# Substitutions in a helical minibinder against an HxlR family transcriptional regulator

The binder, an 85-residue miniprotein, covered a surface of an alphaproteobacterial HxlR family transcriptional regulator formed by helices, neighbouring strands and a loop rich in arginine and proline. All structures and binding outcomes described here were computed, and none was measured.

Target sequence: MPDLSDQPCLIARSLALVGDAWSMLILRDAHAGLTRFDEFRKSLGIAPTILTRRLSALTDEGLLEKRRYSERPPRDEYVLTEAGRDFLPVLFSIGAWGRKHRNKNGVTRFFDAETGTEIDPVTIDRTTGAPIGTRPIRIAAPE

Starting binder sequence: GLKEIIEEYLEYAKEAESVEEAKELAIDLVEQLMNYLEAIAGEDEEEEVLIEQLADQAYDNADKVEEEGNADALIDFLQDAVDSL

Modelled complex:
Amino acid sequence: MPDLSDQPCLIARSLALVGDAWSMLILRDAHAGLTRFDEFRKSLGIAPTILTRRLSALTDEGLLEKRRYSERPPRDEYVLTEAGRDFLPVLFSIGAWGRKHRNKNGVTRFFDAETGTEIDPVTIDRTTGAPIGTRPIRIAAPE
Amino acid sequence: GLKEIIEEYLEYAKEAESVEEAKELAIDLVEQLMNYLEAIAGEDEEEEVLIEQLADQAYDNADKVEEEGNADALIDFLQDAVDSL
Repeated sequence: MPDLSDQPCLIARSLALVGDAWSMLILRDAHAGLTRFDEFRKSLGIAPTILTRRLSALTDEGLLEKRRYSERPPRDEYVLTEAGRDFLPVLFSIGAWGRKHRNKNGVTRFFDAETGTEIDPVTIDRTTGAPIGTRPIRIAAPE
Repeated sequence: GLKEIIEEYLEYAKEAESVEEAKELAIDLVEQLMNYLEAIAGEDEEEEVLIEQLADQAYDNADKVEEEGNADALIDFLQDAVDSL
């Protein structure tokens, strides 16, 4: 497999960081408010060694920030950065696709916390307002 | 190093004021051991195995602390580990 981080395709470059299930699920849980090692471990059922490696990678790449919140004993949180928070629409797009094509009984639902309205996400072209996938797409090589 | 990490948590465990605090210390130790394991990756395979064993034991003793209603299992575990290192 070629090194995805060097590809001209931004999807491939992004997958070099977030292209494994554990990294994606950690980001999902971080957006749900989990910040501590054991919270992620319990939520995911992930081996501690794997969890440490994924948290380190997400921190090194700037999606999480390790922050000390207790000195005695030393305790750290993994807090979303701006780049990490910007990943939320990506997670919701994955969820929207899954709701359409992988939906079974008992799926998690998301609501706007202030209005109580269920969130029904769609990806749009900012310039035209058109949903992505409804207009023809041309792909151009990098300049 | 490893011995210093265990010594520090032994002192925290002796100072714990509740079963919940003692259980949390055991879990915190697991994270610290995993961070140390990552820092020395590839340097000492025997130490890496020991660290993983200590992490498993820390989880086991968190369960024992809750089951027994006191911190003694955690303190005994940490003292034995210090004495072996």

On the target, the helices contributed F37, D38, R41, P48, T49, T52, R53 and S56, the strands K66, R75, D76 and Y78, and the loop E71 to P74. The binder's first helix met the loop, its second ran across the site, and Y59 on its third lay against target R41 and P48. Each variant was made from, and compared with, the best design so far.

## E31M

When the binder took on E31M, its predicted engagement with the target was severely impaired. Binder E31, on the second helix, had packed against target F37 and hydrogen-bonded to Y78, whereas the variant could not be placed reliably. Methionine is a poor hydrogen-bond acceptor, so the loss of a polar anchor may have contributed. The starting design was retained.

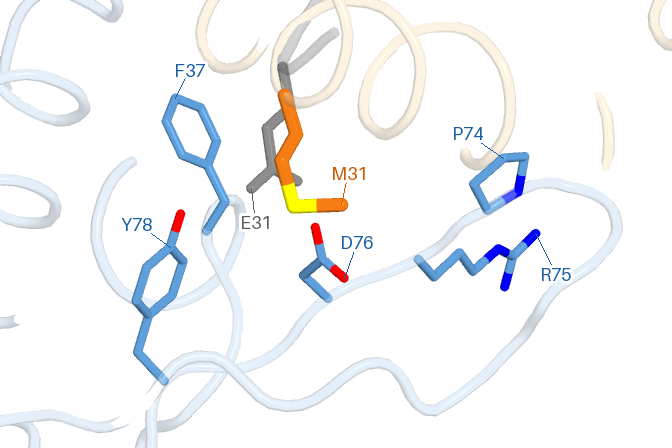
E31M is shown near target F37, R75 and Y78, with the old side chain in gray, the new one in orange and target residues in blue. These views use one predicted model apiece and draw its polar contacts as dashes; the text goes by what most predictions agree on, which may be fewer bonds.

## I27Y + N35F

Swapping in I27Y + N35F left predicted binding about the same. On the second helix, Y27 kept the isoleucine's contact with target D38 and also reached K42. Binder N35 had only grazed target T52 and K66, while F35 rested against F37, T52 and Y78, and binder E38 now met T52. These extra contacts brought no net benefit, and the pair was set aside.

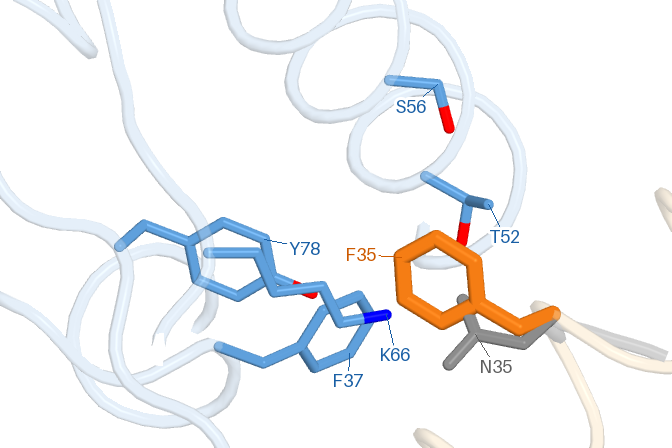
N35F is shown with target F37, T52, S56, K66 and Y78.

## L25R + D28Y

For the L25R + D28Y variant, the modelled interface bound less well. R25, on the second helix, lay against target P73 as the leucine had. Y28 packed against P73 and R75, but exchanged the aspartate's salt bridge to R75 for a hydrogen bond. Removing a negative charge while adding a positive one may have suited this arginine-rich region poorly, although the effects could not be separated. Neither was kept.

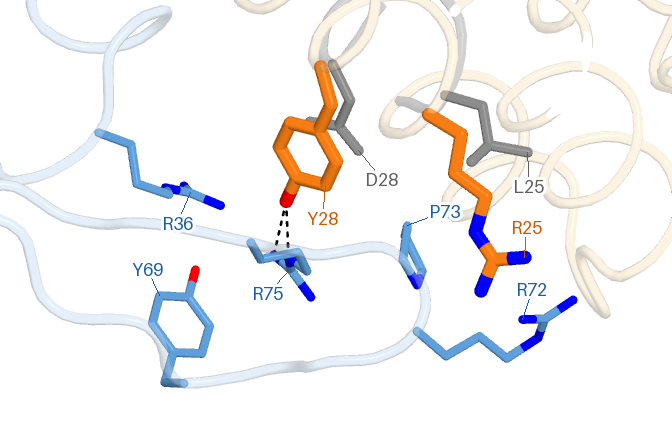
L25R and D28Y are shown with target R72, P73 and R75.

## D28N + E31I

D28N + E31I seemed to hurt predicted binding badly. No dependable complex emerged once the binder lost both the D28 charge facing target R75 and the E31 hydrogen bond to Y78. Since replacing E31 alone had already been very damaging, the result said little about N28. The pair was discarded.

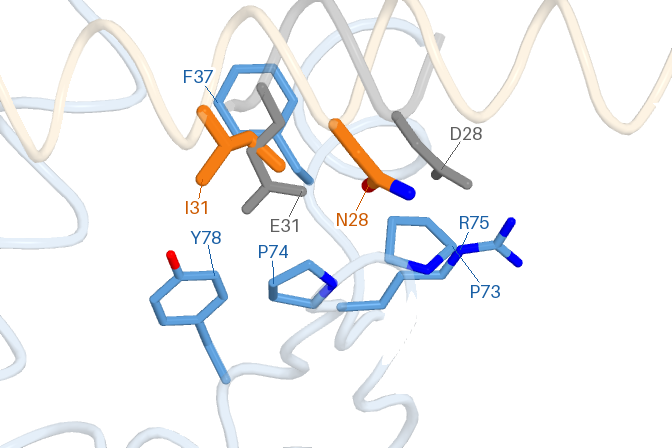
D28N and E31I are shown near target F37, R75 and Y78.

## Y12W + M34N

With Y12W + M34N in place, predicted binding was far weaker than for the best design so far. Binder Y12, on the first helix, had covered target R72, P73 and P74, and M34, on the second, had lain across P48, T49 and T52. The variant's position on the target was uncertain. A bulkier ring or a short polar replacement for methionine could each have disturbed the fit, and neither was retained.

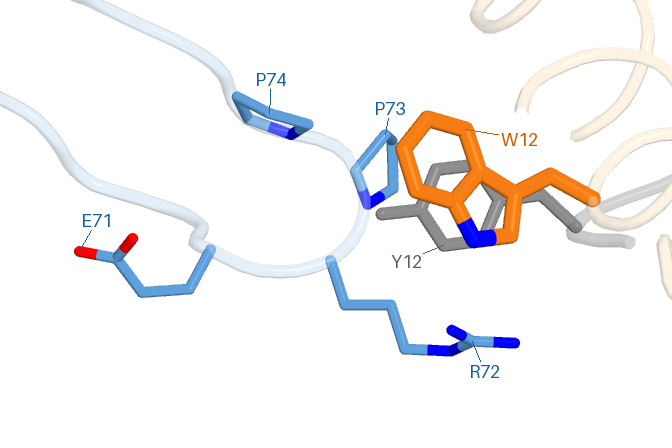
Y12W is shown beside target E71, R72, P73 and P74.

## E31L + N35S

The binder bearing E31L + N35S was predicted to engage the target much less tightly, and yielded no credible binding arrangement. Leucine could not reproduce the hydrogen bond from binder E31 to target Y78, while serine replaced an asparagine that had scarcely reached T52 and K66. Position 31 was the likelier cause, though it was not isolated. The starting design remained the reference.

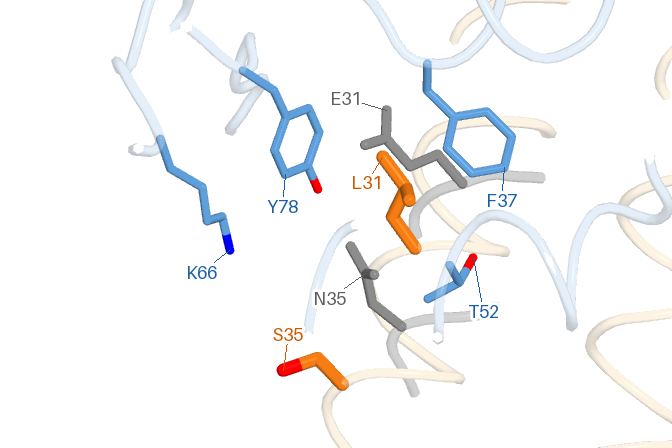
E31L and N35S are shown near target F37, T52, K66 and Y78.

## F77W

When the binder took on F77W, its predicted engagement was enhanced. Neither side chain at this fourth-helix position made lasting contact with the target, although binder E38 gained packing against target T52. The larger ring may have adjusted the binder's internal packing, but direct contacts did not explain the gain. This variant became the best design so far.

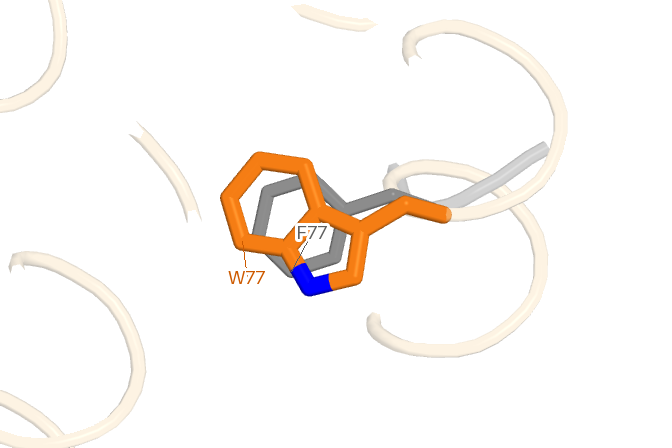
F77W is shown with no target residue close enough to be drawn.

## E21D + Q32A

Swapping in E21D + Q32A produced a stronger binder in the predictions. On the second helix, position 21 had no persistent target contact before or after, and A32 gave up the glutamine's marginal contact with target P74. Alanine generally favours helix formation, but the contacts offered no explanation, and neither substitution could be credited alone. Both were carried forward with F77W.

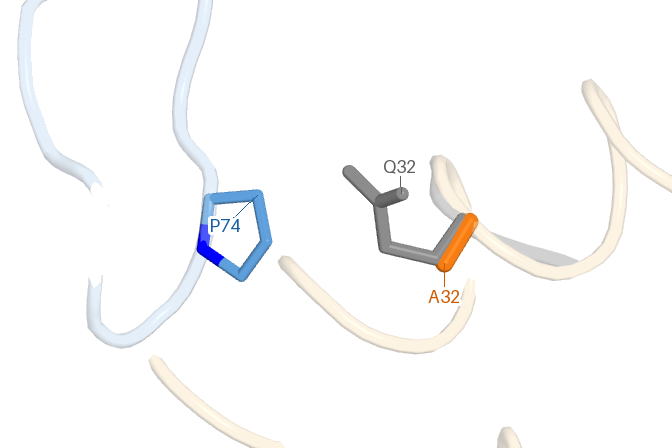
Q32A is shown beside target P74.

## E24Q + M34R

For the E24Q + M34R variant, the modelled interface bound far less well. Binder E24, on the second helix, had formed a salt bridge with target R75, whereas Q24 only brushed D38 and R75. R34 hydrogen-bonded to T49 and packed against T49 and T52, but lost the methionine's contact with P48. Binder E38 also left T52. The new hydrogen bond apparently could not offset the lost charge pairing and nonpolar packing, and the pair was dropped.

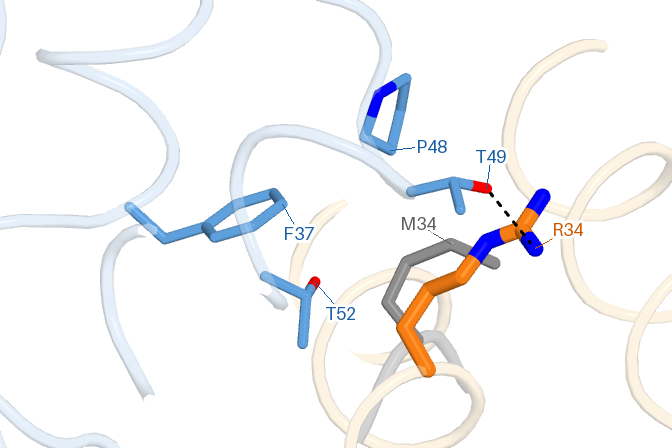
M34R is shown with target F37, P48, T49 and T52.

## E31H

E31H seemed to hurt predicted binding. Histidine preserved the contact with target F37 and the hydrogen bond to Y78, and added packing against Y78, while binder E24 packed against R75. A hydrogen bond alone therefore appeared insufficient, and the charge or shape of glutamate probably mattered too. E31 was retained.

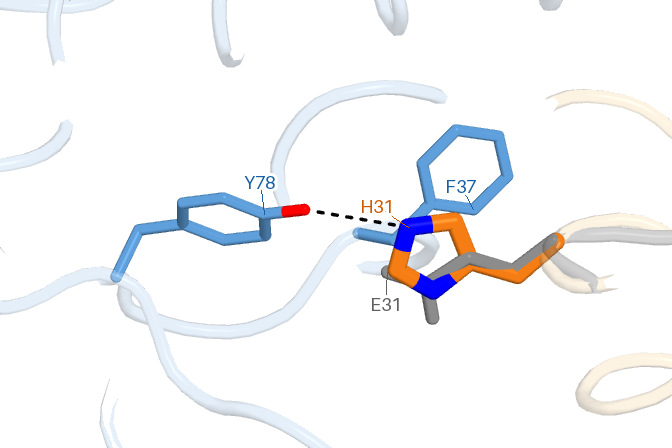
E31H is shown with target F37 and Y78.

## Y12K + E38K

With Y12K + E38K in place, predicted binding was far weaker, and no trustworthy complex was obtained. Lysine removed the binder's aromatic cover for target R72, P73 and P74. On the second helix, binder E38 had packed against T52 and hydrogen-bonded to S56. The added positive charges may also have been repelled by target R72 and R53. Neither substitution was adopted.

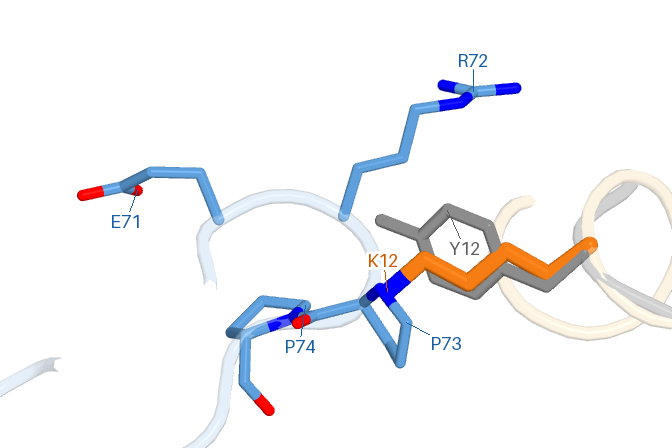
Y12K is shown near target R72, P73 and P74, with the variant laid onto the earlier design's pose.

## Y12V + M34E

The binder bearing Y12V + M34E was expected to engage the target much less tightly, and its placement was unresolved. Valine offered little surface for the target loop that Y12 had covered, and glutamate brought charge to the P48, T49 and T52 patch occupied by methionine. Either loss of packing could have been responsible, and the pair was rejected.

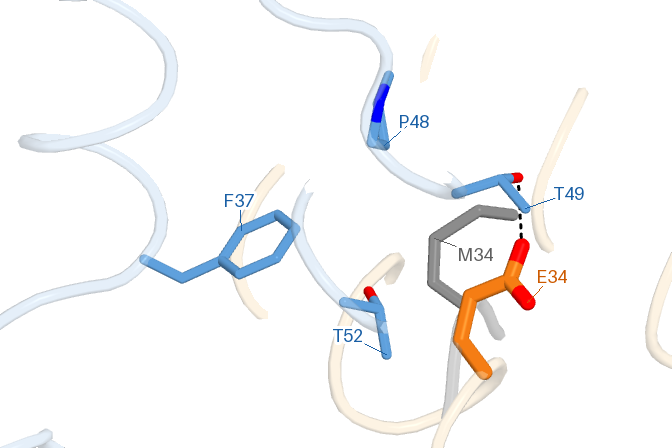
M34E is shown near target F37, P48, T49 and T52.

## Y12W + E31V

When the binder took on Y12W + E31V, its predicted engagement was impaired. W12 still covered target R72, P73 and P74, although the salt bridge from binder E15 to R72 disappeared. V31 kept contact with F37 but could not hydrogen-bond to Y78. Thus tryptophan could fit the loop, and a complex could form with a nonpolar residue at 31, but the combination was not kept.

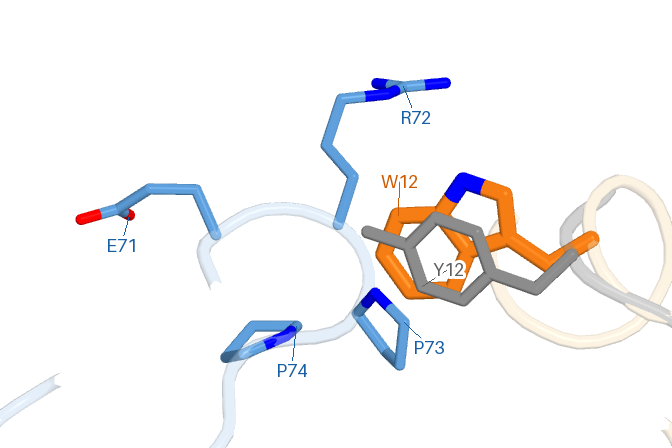
Y12W is shown with target E71, R72, P73 and P74.

## N35W + E38L

Swapping in N35W + E38L gave a binder predicted to be stronger. Where N35 had made only glancing contacts, W35 packed against target T52, S56, K66 and Y78 and hydrogen-bonded to Y78. Binder L38 stayed against T52 but gave up the glutamate's hydrogen bond to S56. Tryptophan offers both a broad ring and a hydrogen-bond donor, the latter absent from the earlier F35, which may explain its fit. The gain belonged to the pair, which joined the best design so far.

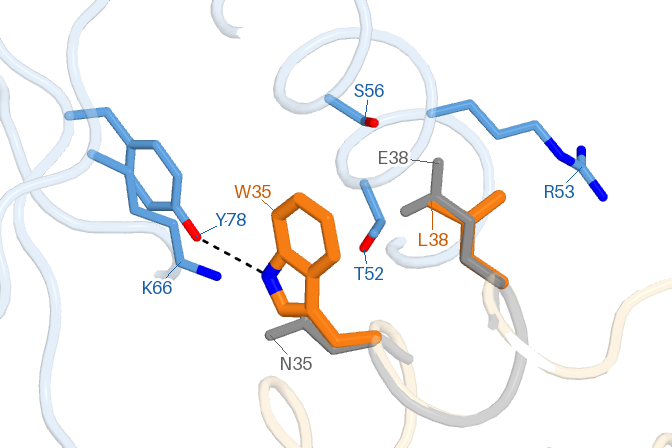
N35W and E38L are shown with target T52, R53, S56, K66 and Y78.

## I27A + D28N

For the I27A + D28N variant, the modelled interface bound essentially no differently. A27 still touched target D38. N28 packed against R75 and hydrogen-bonded to it in place of the salt bridge, while binder E24 added packing against the same arginine. Neither bulk at 27 nor charge at 28 appeared essential here, but the pair was not carried forward.

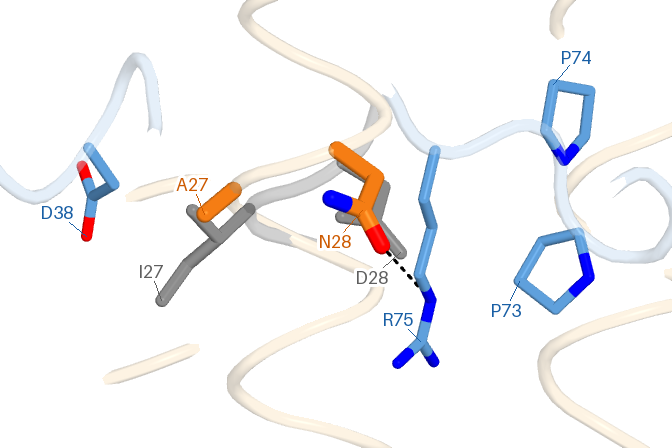
I27A and D28N are shown with target D38, P73, P74 and R75.

## Y9W + E15Y

Y9W + E15Y seemed to matter little for predicted binding. On the first helix, Y9 had rested against target P73, and W9 met P74 instead. Y15 lost the salt bridge to R72, while binder D21 gained one to R75. Either aromatic ring at 9 could apparently find a proline partner, although compensation between the changes remained possible. The best design so far was unchanged.

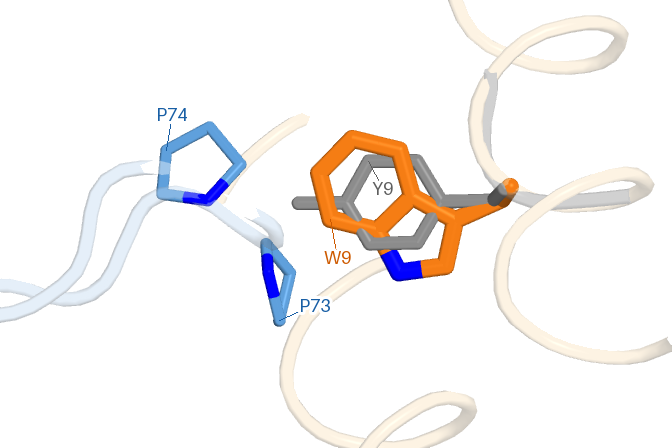
Y9W is shown beside target P73 and P74.

## Y9D

With Y9D in place, predicted binding was far weaker. Aspartate lost the packing against target P73 and only skimmed P74, and the binder shifted on the target. Binder E15 lost its salt bridge to R72 and D28 its packing against R75. Binder E24 now paired with R36 and E31 packed against Y78, away from D76, but K23 approached the like-charged target K42. A ring at 9 probably helped to hold the binder in register, and Y9 was kept.

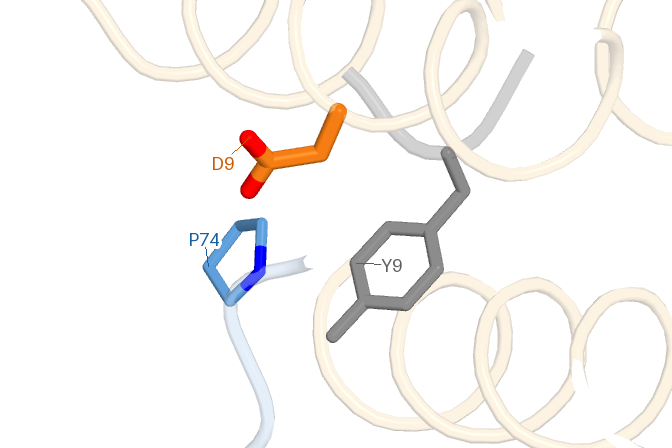
Y9D is shown near target P74, with the old binder laid onto the new pose.

## E11Q + E15Q

The binder bearing E11Q + E15Q was predicted to engage the target about as tightly as the best design so far. Position 11, on the first helix, had no sustained target contact in either form, and Q15 lost the salt bridge to target R72. As with E15Y, that bridge appeared dispensable, perhaps because exposed charge pairs compete with water. The pair was not adopted.

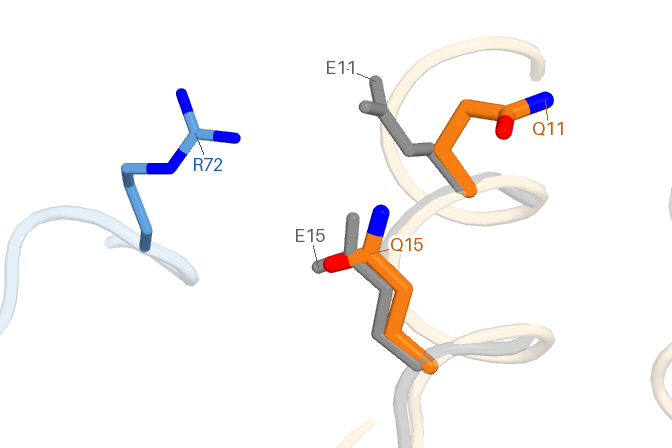
E11Q and E15Q are shown with target R72.

## W35N + E52F

When the binder took on W35N + E52F, its predicted engagement was impaired. N35 again only grazed target T52 and K66, losing the packing against S56 and Y78 and the hydrogen bond to Y78. Binder L38 also left T52. On the third helix, binder F52 packed against target T49, which E52 had hardly reached. The result supported a role for W35 without isolating it, and the pair was discarded.

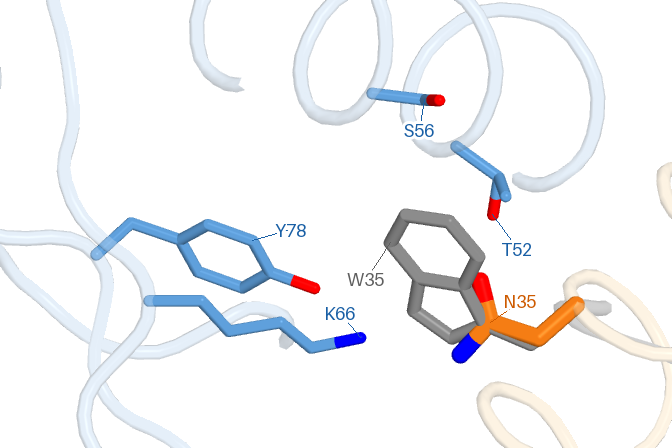
W35N is shown with target T52, S56, K66 and Y78.

## The final design and the preferences of the target

The best design overall carried E21D + Q32A + N35W + E38L + F77W. It was predicted to bind far better than the starting design, with a confidently modelled interface.

Final binder sequence: GLKEIIEEYLEYAKEAESVEDAKELAIDLVEALMWYLLAIAGEDEEEEVLIEQLADQAYDNADKVEEEGNADALIDWLQDAVDSL

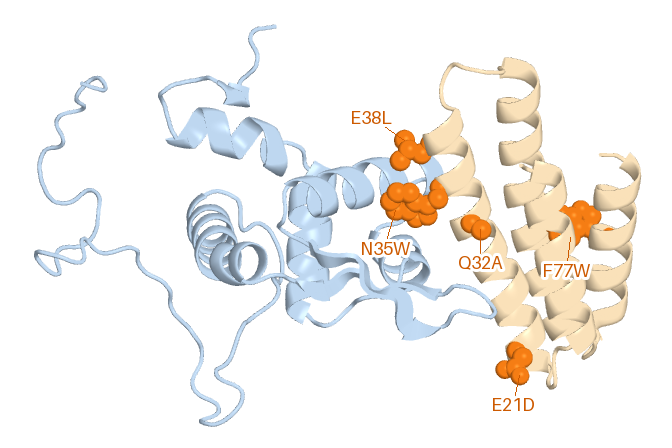
The whole final complex is shown with the target in pale blue, the binder in pale orange and the side chains that differ from the start as orange spheres.

The predictions favoured a second helix carrying glutamate at 31, against target F37 and Y78, despite the like charge of nearby D76. They also favoured methionine at 34 over the P48, T49 and T52 patch, and tryptophan at 35 reaching Y78, accompanied by leucine at 38. On the first helix, they favoured aromatic rings at 9 and 12 against the target's prolines. The evidence for 12, 34, 35 and 38 came only from paired substitutions.

Target R75 appeared to suit acidic or hydrogen-bonding partners at binder 24 and 28, while binder 11, 15 and 27 were tolerant. Binder Y59 remained against target R41 and P48 but was never varied. W77 and the D21 and A32 pair were favoured without lasting target contacts of their own.

The predictions argued against replacing E31, putting polar or charged residues at 34, removing the rings at 9 or 12, and adding positive charge opposite this largely basic surface.